Scientist: The target is acyl carrier protein from Reyranella: MSIKVTEQGVREIIAGVVERVCTDDLQASEDFYDFGFDSLDHAQILMRIEEVFGVLIAEDDLDDCRSIEAIIEYAARPVGQAC

The starting design is a 77-residue minibinder: PEELEEMIDEVIEEVMESEEFRRAERRRSRLALVIFLLRRVKKKLERRLGRPPSPSVMRLIYFRVREKLAERRRRQQ

Backbone model:
């Protein structure tokens, strides 16, 4: 089953994972670490994205998925669904 | 309870002491290392529990991993 990765969906995941921080001001293009997330926050977000949306993020691509926009763009590429 | 927390700690320590983790620590970015750790811990606990960890168990795992990583970082300084 393919679930489309949307900005709102990603924002809901982030809010659920990083409850200690209000993320209303997080811009879609903003680097997570510039916003104040650490590597554990980042890891939790990506693992939840994979789980909820069924997306597989290759190890070499993990560090490129550093913003909401980057995650959406990564999930939109045709690799995981064409095969 | 305390038995679950002890199991979680044991699994985290087992993974962090493994040669796989030591190699990952040398070769991978901080993010990739943390994801590697979390995936291994979750998988080992799933085997011990017989099912995927519940959301409350996952929150405990994240808390304990954060504490263990902070402790390891302090010792390396």
């Amino acid at each position: 089953m393919s679930i489309k990765v949307t900005e709102q969906g990603v924002r809901e995941i982030i809010a659920g994972v990083v409850e200690r921080v209000c993320t209303d001001d997080l811009q879609a293009s903003e680097d997570f670490y510039d916003f104040g997330f650490d590597s554990l926050d980042h890891a939790q977000i990506l693992m939840r994205i994979e789980e909820v949306f069924g997306v597989l993020i290759a190890e070499d691509d993990l560090d490129d998925c550093r913003s909401i926009e980057a995650i959406i763009e990564y999930a939109a590429r045709p690799v995981g669904q064409a095969c | 309870p305390e038995e679950l927390e002890e199991m979680i700690d044991e699994v985290i320590e087992e993974v962090m002491e493994s040669e796989e983790f030591r190699r990952a620590e040398r070769r991978r970015s901080r993010l990739a290392l943390v994801i590697f750790l979390l995936r291994r811990v979750k998988k080992k606990l799933e085997r011990r529990l017989g099912r995927p960890p519940s959301p409350s168990v996952m929150r405990l795992i994240y808390f304990r991993v954060r504490e263990k990583l902070a402790e390891r970082r302090r010792r390396q300084q």

Where do they meet?

Colleague: On a mostly helical surface of the target, where nonpolar L40, A43, L46, M47 and L62 lie among acidic residues. The binder's helix 3 covers this patch with L31, V34, I35 and L38. Binder R28 pairs with target E59, binder R39 with target E50, and binder R66 with target D38 and D41. All structures and binding effects here come from computation, not measurement.

Scientist: How would binding shift if the binder took on I35L+R66F?

Colleague: It would likely weaken greatly, so the start remains our baseline. Binder L35 keeps isoleucine's contacts and adds target M47. In helix 4, F66 still touches target L40 but cannot pair with D38 and D41, which may be the cost.

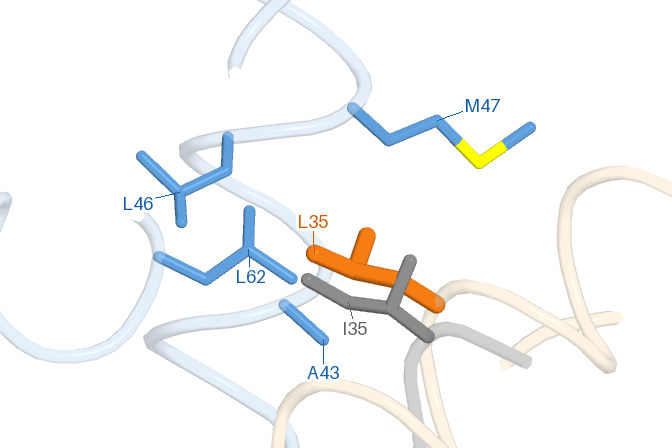
Binder I35L beside target A43, L46, M47 and L62, with the old side chain gray, the new one orange and target residues blue. Only one of the repeated predictions is pictured each time, with dashes for its possible hydrogen bonds; some don't hold up in repeat predictions, and the text doesn't count them.

Scientist: Does L31I+R66E favour binding or disfavour it?

Colleague: The prediction disfavours it. Binder I31 loses target L62, while E66 gives up the salt bridges and puts a negative charge where the target's acids probably repel it.

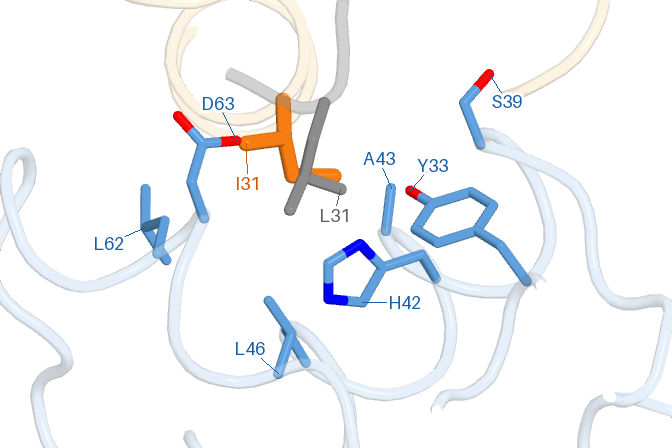
Binder L31I with target H42, A43, L62 and D63.

Scientist: Following R39Y+R66E, how does the binder compare with the baseline?

Colleague: It is predicted to bind worse. Binder position 39 trades its salt bridge to target E50 for contact with M47, E66 again lacks arginine's pairings, and the binder shifts. Either mutation could be responsible.

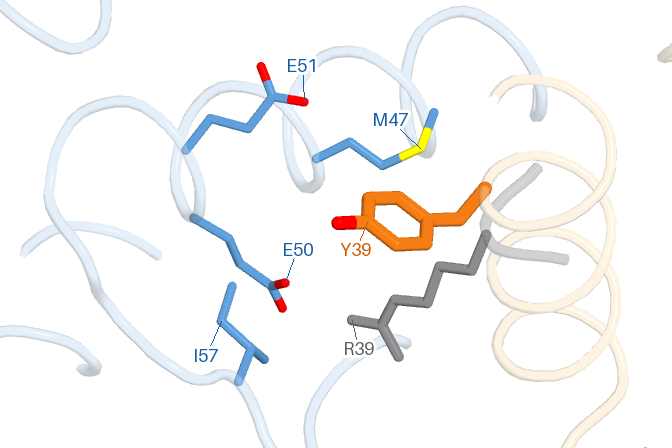
Binder R39Y with target M47, E50, E51 and I57.

Scientist: Suppose I35L+P55Q were introduced. What would happen to binding?

Colleague: It would likely improve, making this the baseline. Binder L35 exchanges target L46 for M47, and Q55 in helix 4 grazes target R48, where proline had no lasting contact. Their shares are unclear, but I35L appearing in a better variant points to R66F as the earlier problem.

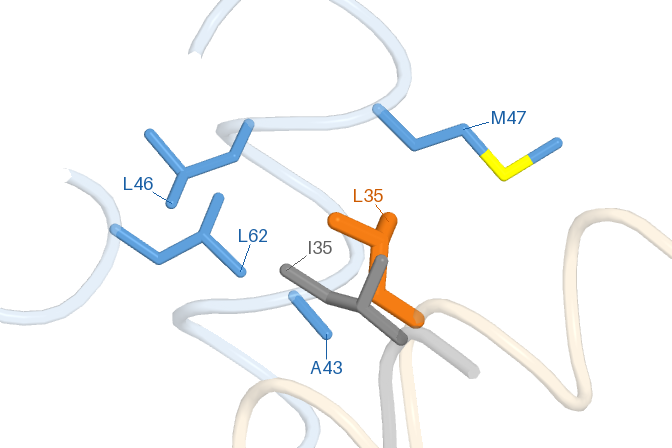
Binder I35L with target A43, L46, M47 and L62.

Scientist: What's M58D+R66Q likely to do to binding?

Colleague: Likely diminish it sharply. Binder M58, in helix 4, lightly touches target M47, whereas aspartate sits near target E51 and presumably repels it. Neutral Q66 also forfeits the salt bridges to target D38 and D41.

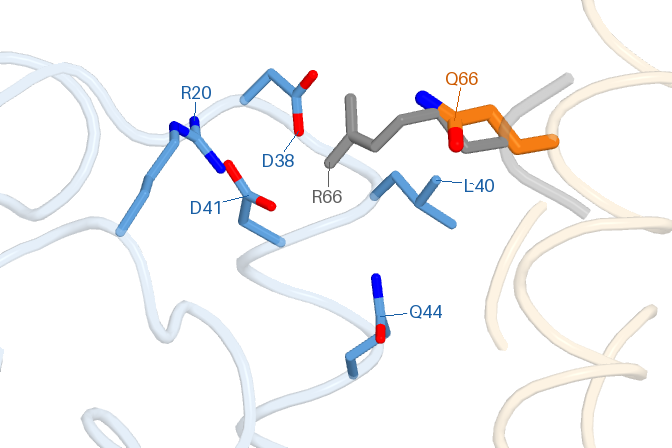
Binder R66Q with target R20, D38, L40, D41 and Q44.

Scientist: Would F36R+R39F help or hurt the interaction?

Colleague: It is predicted to help, and both mutations join the baseline. The binder repositions, and its residue 36, previously without a stable partner, forms salt bridges with target E59 and D60. Binder F39 gives up target E50 but lies against A43, L46, M47 and L62. The swap seems to match helix 3 to the surface, with charge facing acids and a ring facing the nonpolar patch.

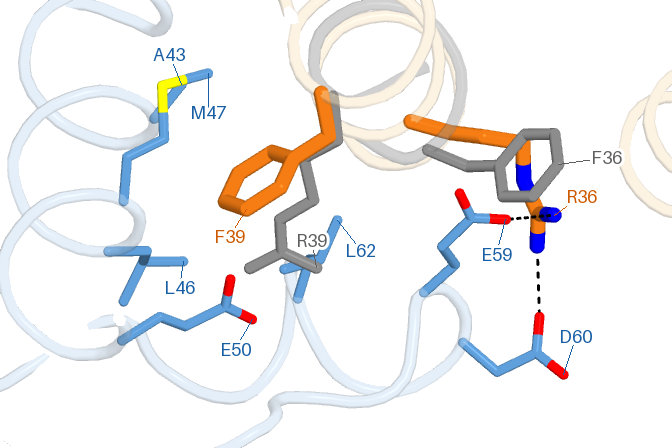
Binder R39F and F36R with target A43, L46, M47, E50, E59, D60 and L62, the old binder overlaid on the new pose.

Scientist: How would binding shift with P1S+E2P?

Colleague: It would probably strengthen, so this variant becomes the baseline. Neither position, at the binder's N-terminus, holds a target contact before or after. Binder Y62 gains a hydrogen bond to target S39, but the contacts don't explain how these mutations act.

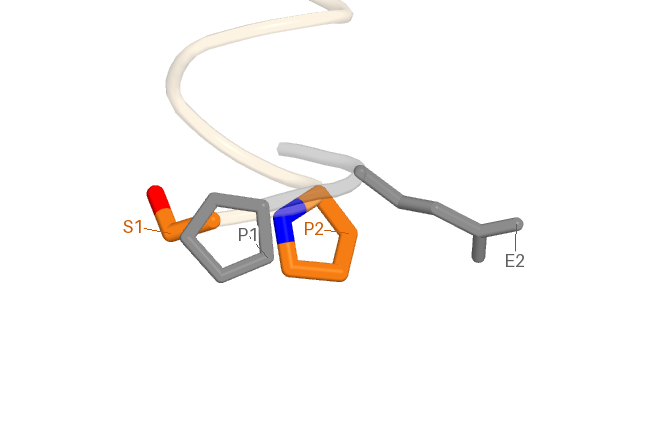
Binder P1S and E2P, with no target residue near enough to draw.

Scientist: Does E6R+L35K favour binding or disfavour it?

Colleague: It is expected to disfavour it strongly. No reliable placement of the binder emerges. Its E6, in helix 1, has no lasting target contact, while L35 rests against target H42, A43, L62 and D63, so putting a charge at 35 is the likelier cause.

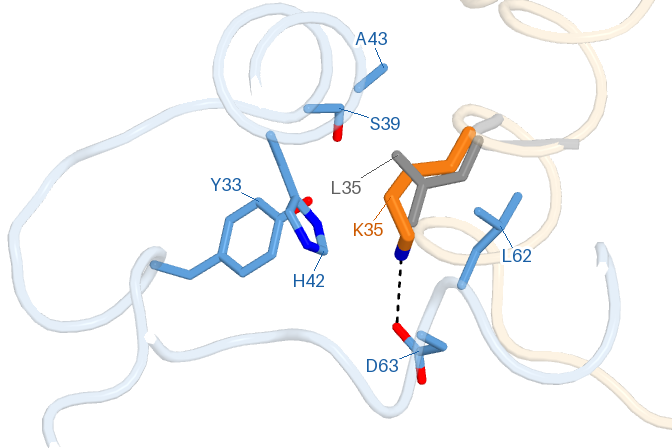
Binder L35K with target H42, A43, L62 and D63.

Scientist: Following R30E+L35K, how does binding compare with the baseline?

Colleague: It is modelled as far worse. Binder E30, in helix 3, only brushes target S39, where arginine had no stable contact. Binder K35 leaves target H42 and D63 and pairs with E50 in a shifted complex. That salt bridge apparently cannot make up for the disruption.

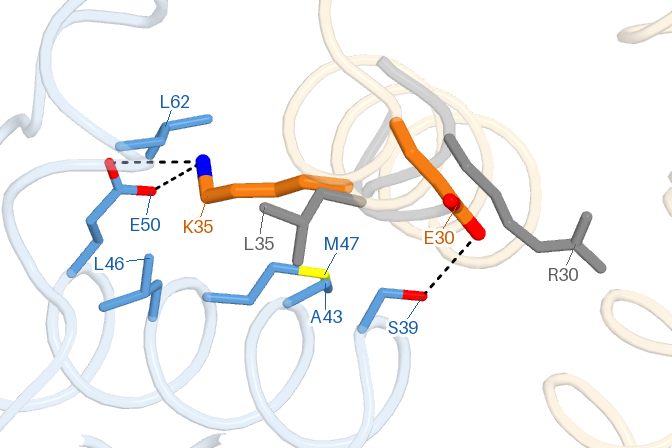
Binder L35K and R30E with target S39, A43, L46, M47, E50 and L62, the old binder overlaid on the new pose.

Scientist: Suppose the binder carried L35N+R40A. What would happen?

Colleague: Binding would probably weaken greatly, and the model finds no convincing arrangement. Binder N35 is polar where leucine offered nonpolar packing, and R40A, also in helix 3, removes a salt bridge to target E59. Both losses may matter.

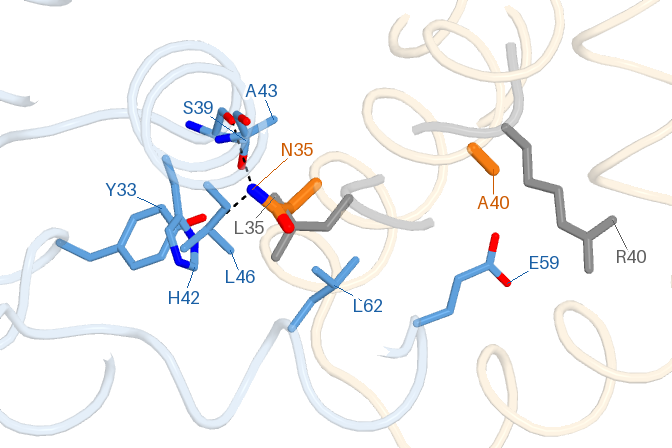
Binder L35N and R40A with target H42, A43, E59 and L62.

Scientist: What's K43A+Y62G likely to do to binding?

Colleague: Likely diminish it. Binder position 43, in helix 3, has no lasting contact either way. In helix 4, Y62 lies against target S39 and L40 and hydrogen bonds to S39, whereas glycine merely skims L40 and Q44. Losing that side chain plausibly lets the binder slip.

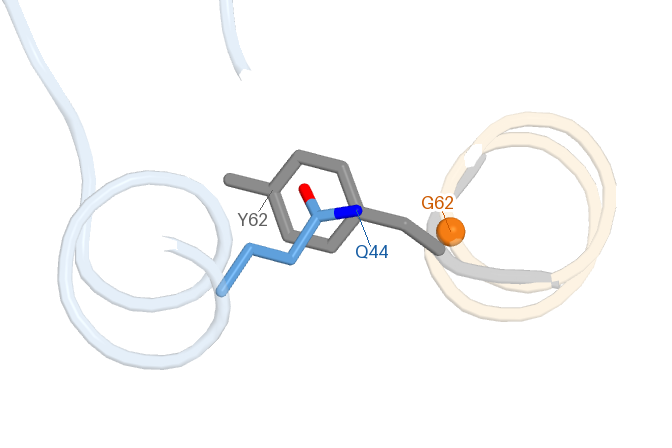
Binder Y62G with target Q44, the old binder overlaid on the new pose.

Scientist: Would L35K+F39K help or hurt?

Colleague: Hurt, according to the prediction. Binder K35 again pairs with target E50 as the complex shifts, and K39 retains only target M47 from the ring's partners. Lysines seem ill suited to this patch, though the contacts don't explain why this variant suffers less than the earlier ones with L35K.

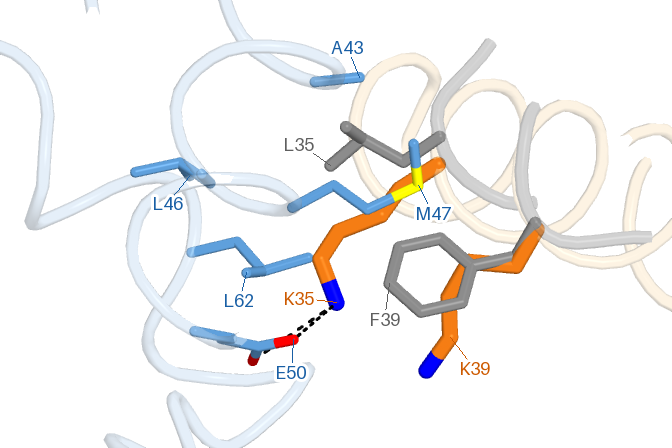
Binder L35K and F39K with target A43, L46, M47, E50 and L62, the old binder overlaid on the new pose.

Scientist: How would binding shift if the binder took on E5V+L35K?

Colleague: It would likely weaken a great deal. Binder position 5, in helix 1, stays out of the interface. Binder K35 reaches target E50 but loses H42, A43 and D63, again suggesting that lysine draws the helix out of place.

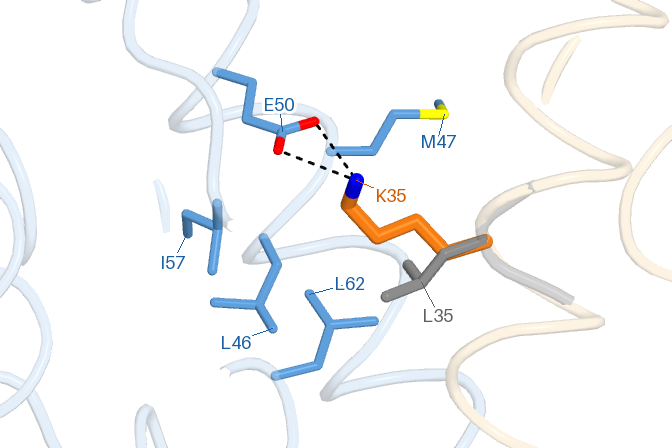
Binder L35K with target L46, M47, E50, I57 and L62, the old binder overlaid on the new pose.

Scientist: Does L31M+V34L favour binding or disfavour it?

Colleague: It probably disfavours it. Binder M31 keeps target Y33, and L34 meets target S39 more fully than valine does. However, binder R28 loses its salt bridge to target D63, and binder Y62 its hydrogen bond to target S39. Even conservative mutations may disturb contacts elsewhere.

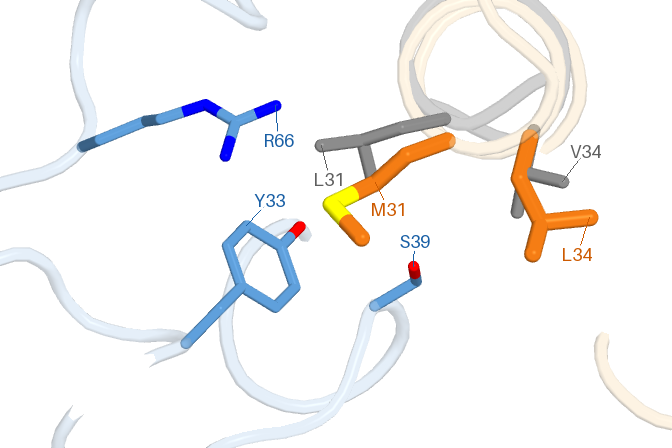
Binder L31M and V34L with target Y33, S39 and R66.

Scientist: Following S29H+F39M, how does the binder compare?

Colleague: It is predicted to bind far worse than the baseline. Binder loop position 29 grazes target D63 either way. Methionine at 39 keeps target L46, M47 and L62 but loses A43, so a flexible chain may fill this space less well than a ring.

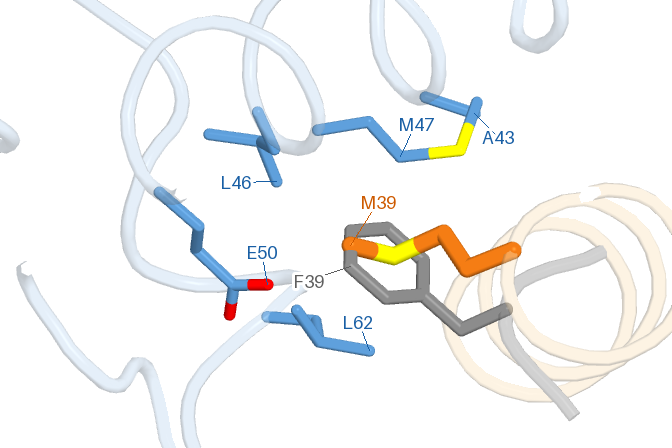
Binder F39M with target A43, L46, M47, E50 and L62.

Scientist: Suppose L31W+F39Y were introduced. What would happen?

Colleague: Binding would probably weaken severely. Binder W31 reaches beyond target Y33 to the target's D63 and R66, while binder Y39 adds target E50 and a hydrogen bond to the M47 backbone. Elsewhere, binder M58 loses target M47, and binder Y62 its hydrogen bond. Extra bulk or a partly buried hydroxyl may cost more than the new contacts return.

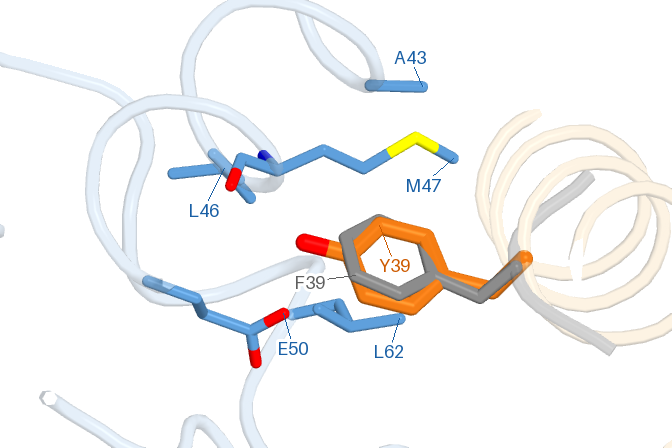
Binder F39Y with target A43, L46, M47, E50 and L62.

Scientist: What's R36Y+Y62L likely to do to binding?

Colleague: Likely diminish it greatly. Binder Y36 only brushes target E59, without arginine's salt bridges to E59 and D60. Leucine at binder position 62 cannot hydrogen bond to target S39 and scarcely reaches L40. The binder shifts, plausibly because both helices lose a foothold.

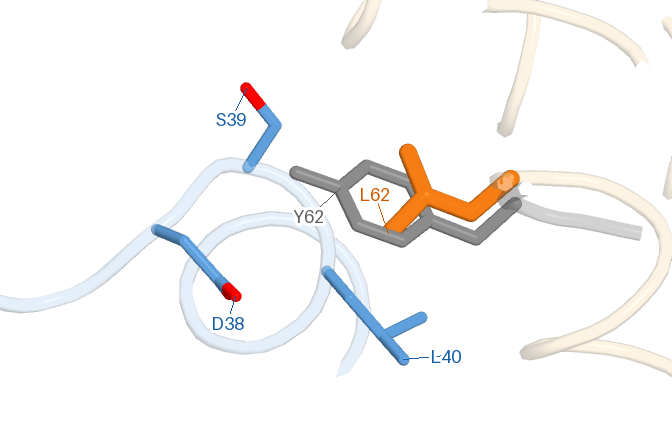
Binder Y62L with target D38, S39 and L40.

Scientist: Which design comes out best overall?

Colleague: The one carrying P1S+E2P+I35L+F36R+R39F+P55Q, predicted to bind far better than the start, with a confidently modelled interface: SPELEEMIDEVIEEVMESEEFRRAERRRSRLALVLRLLFRVKKKLERRLGRPPSQSVMRLIYFRVREKLAERRRRQQ

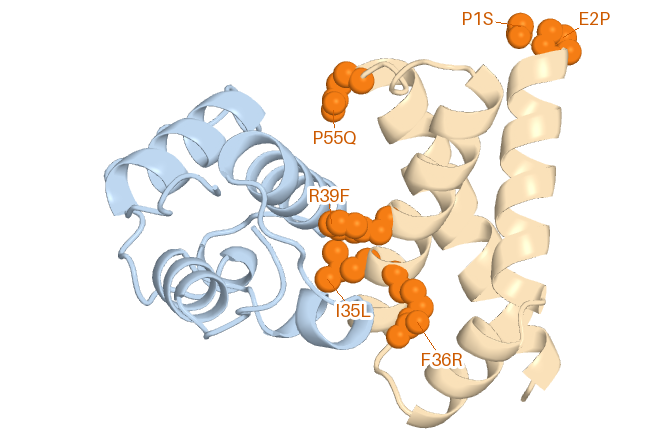
The whole final complex, with the target pale blue, the binder pale orange and side chains that differ from the start as orange spheres.

Scientist: So what does this target want from a binder?

Colleague: The predictions favour a nonpolar centre bordered by positive charge. On binder helix 3, leucine at 35 and phenylalanine at 39 together cover target A43, L46, M47 and L62, supported by binder L31 on target Y33 and binder L38 on target L40. Arginines at binder 28, 36 and 40 meet the target's acidic E59, D60 and D63. On helix 4, binder M58 covers target L40 and M47, and binder Y62 offers both a ring and a hydrogen bond to target S39.

The predictions disfavour lysine or asparagine at binder 35, replacing F39 with lysine, methionine or tyrosine, shrinking Y62, removing arginines that pair with the target, and placing acids near its acids. Because the mutations come in pairs, each of these single-position lessons remains an inference.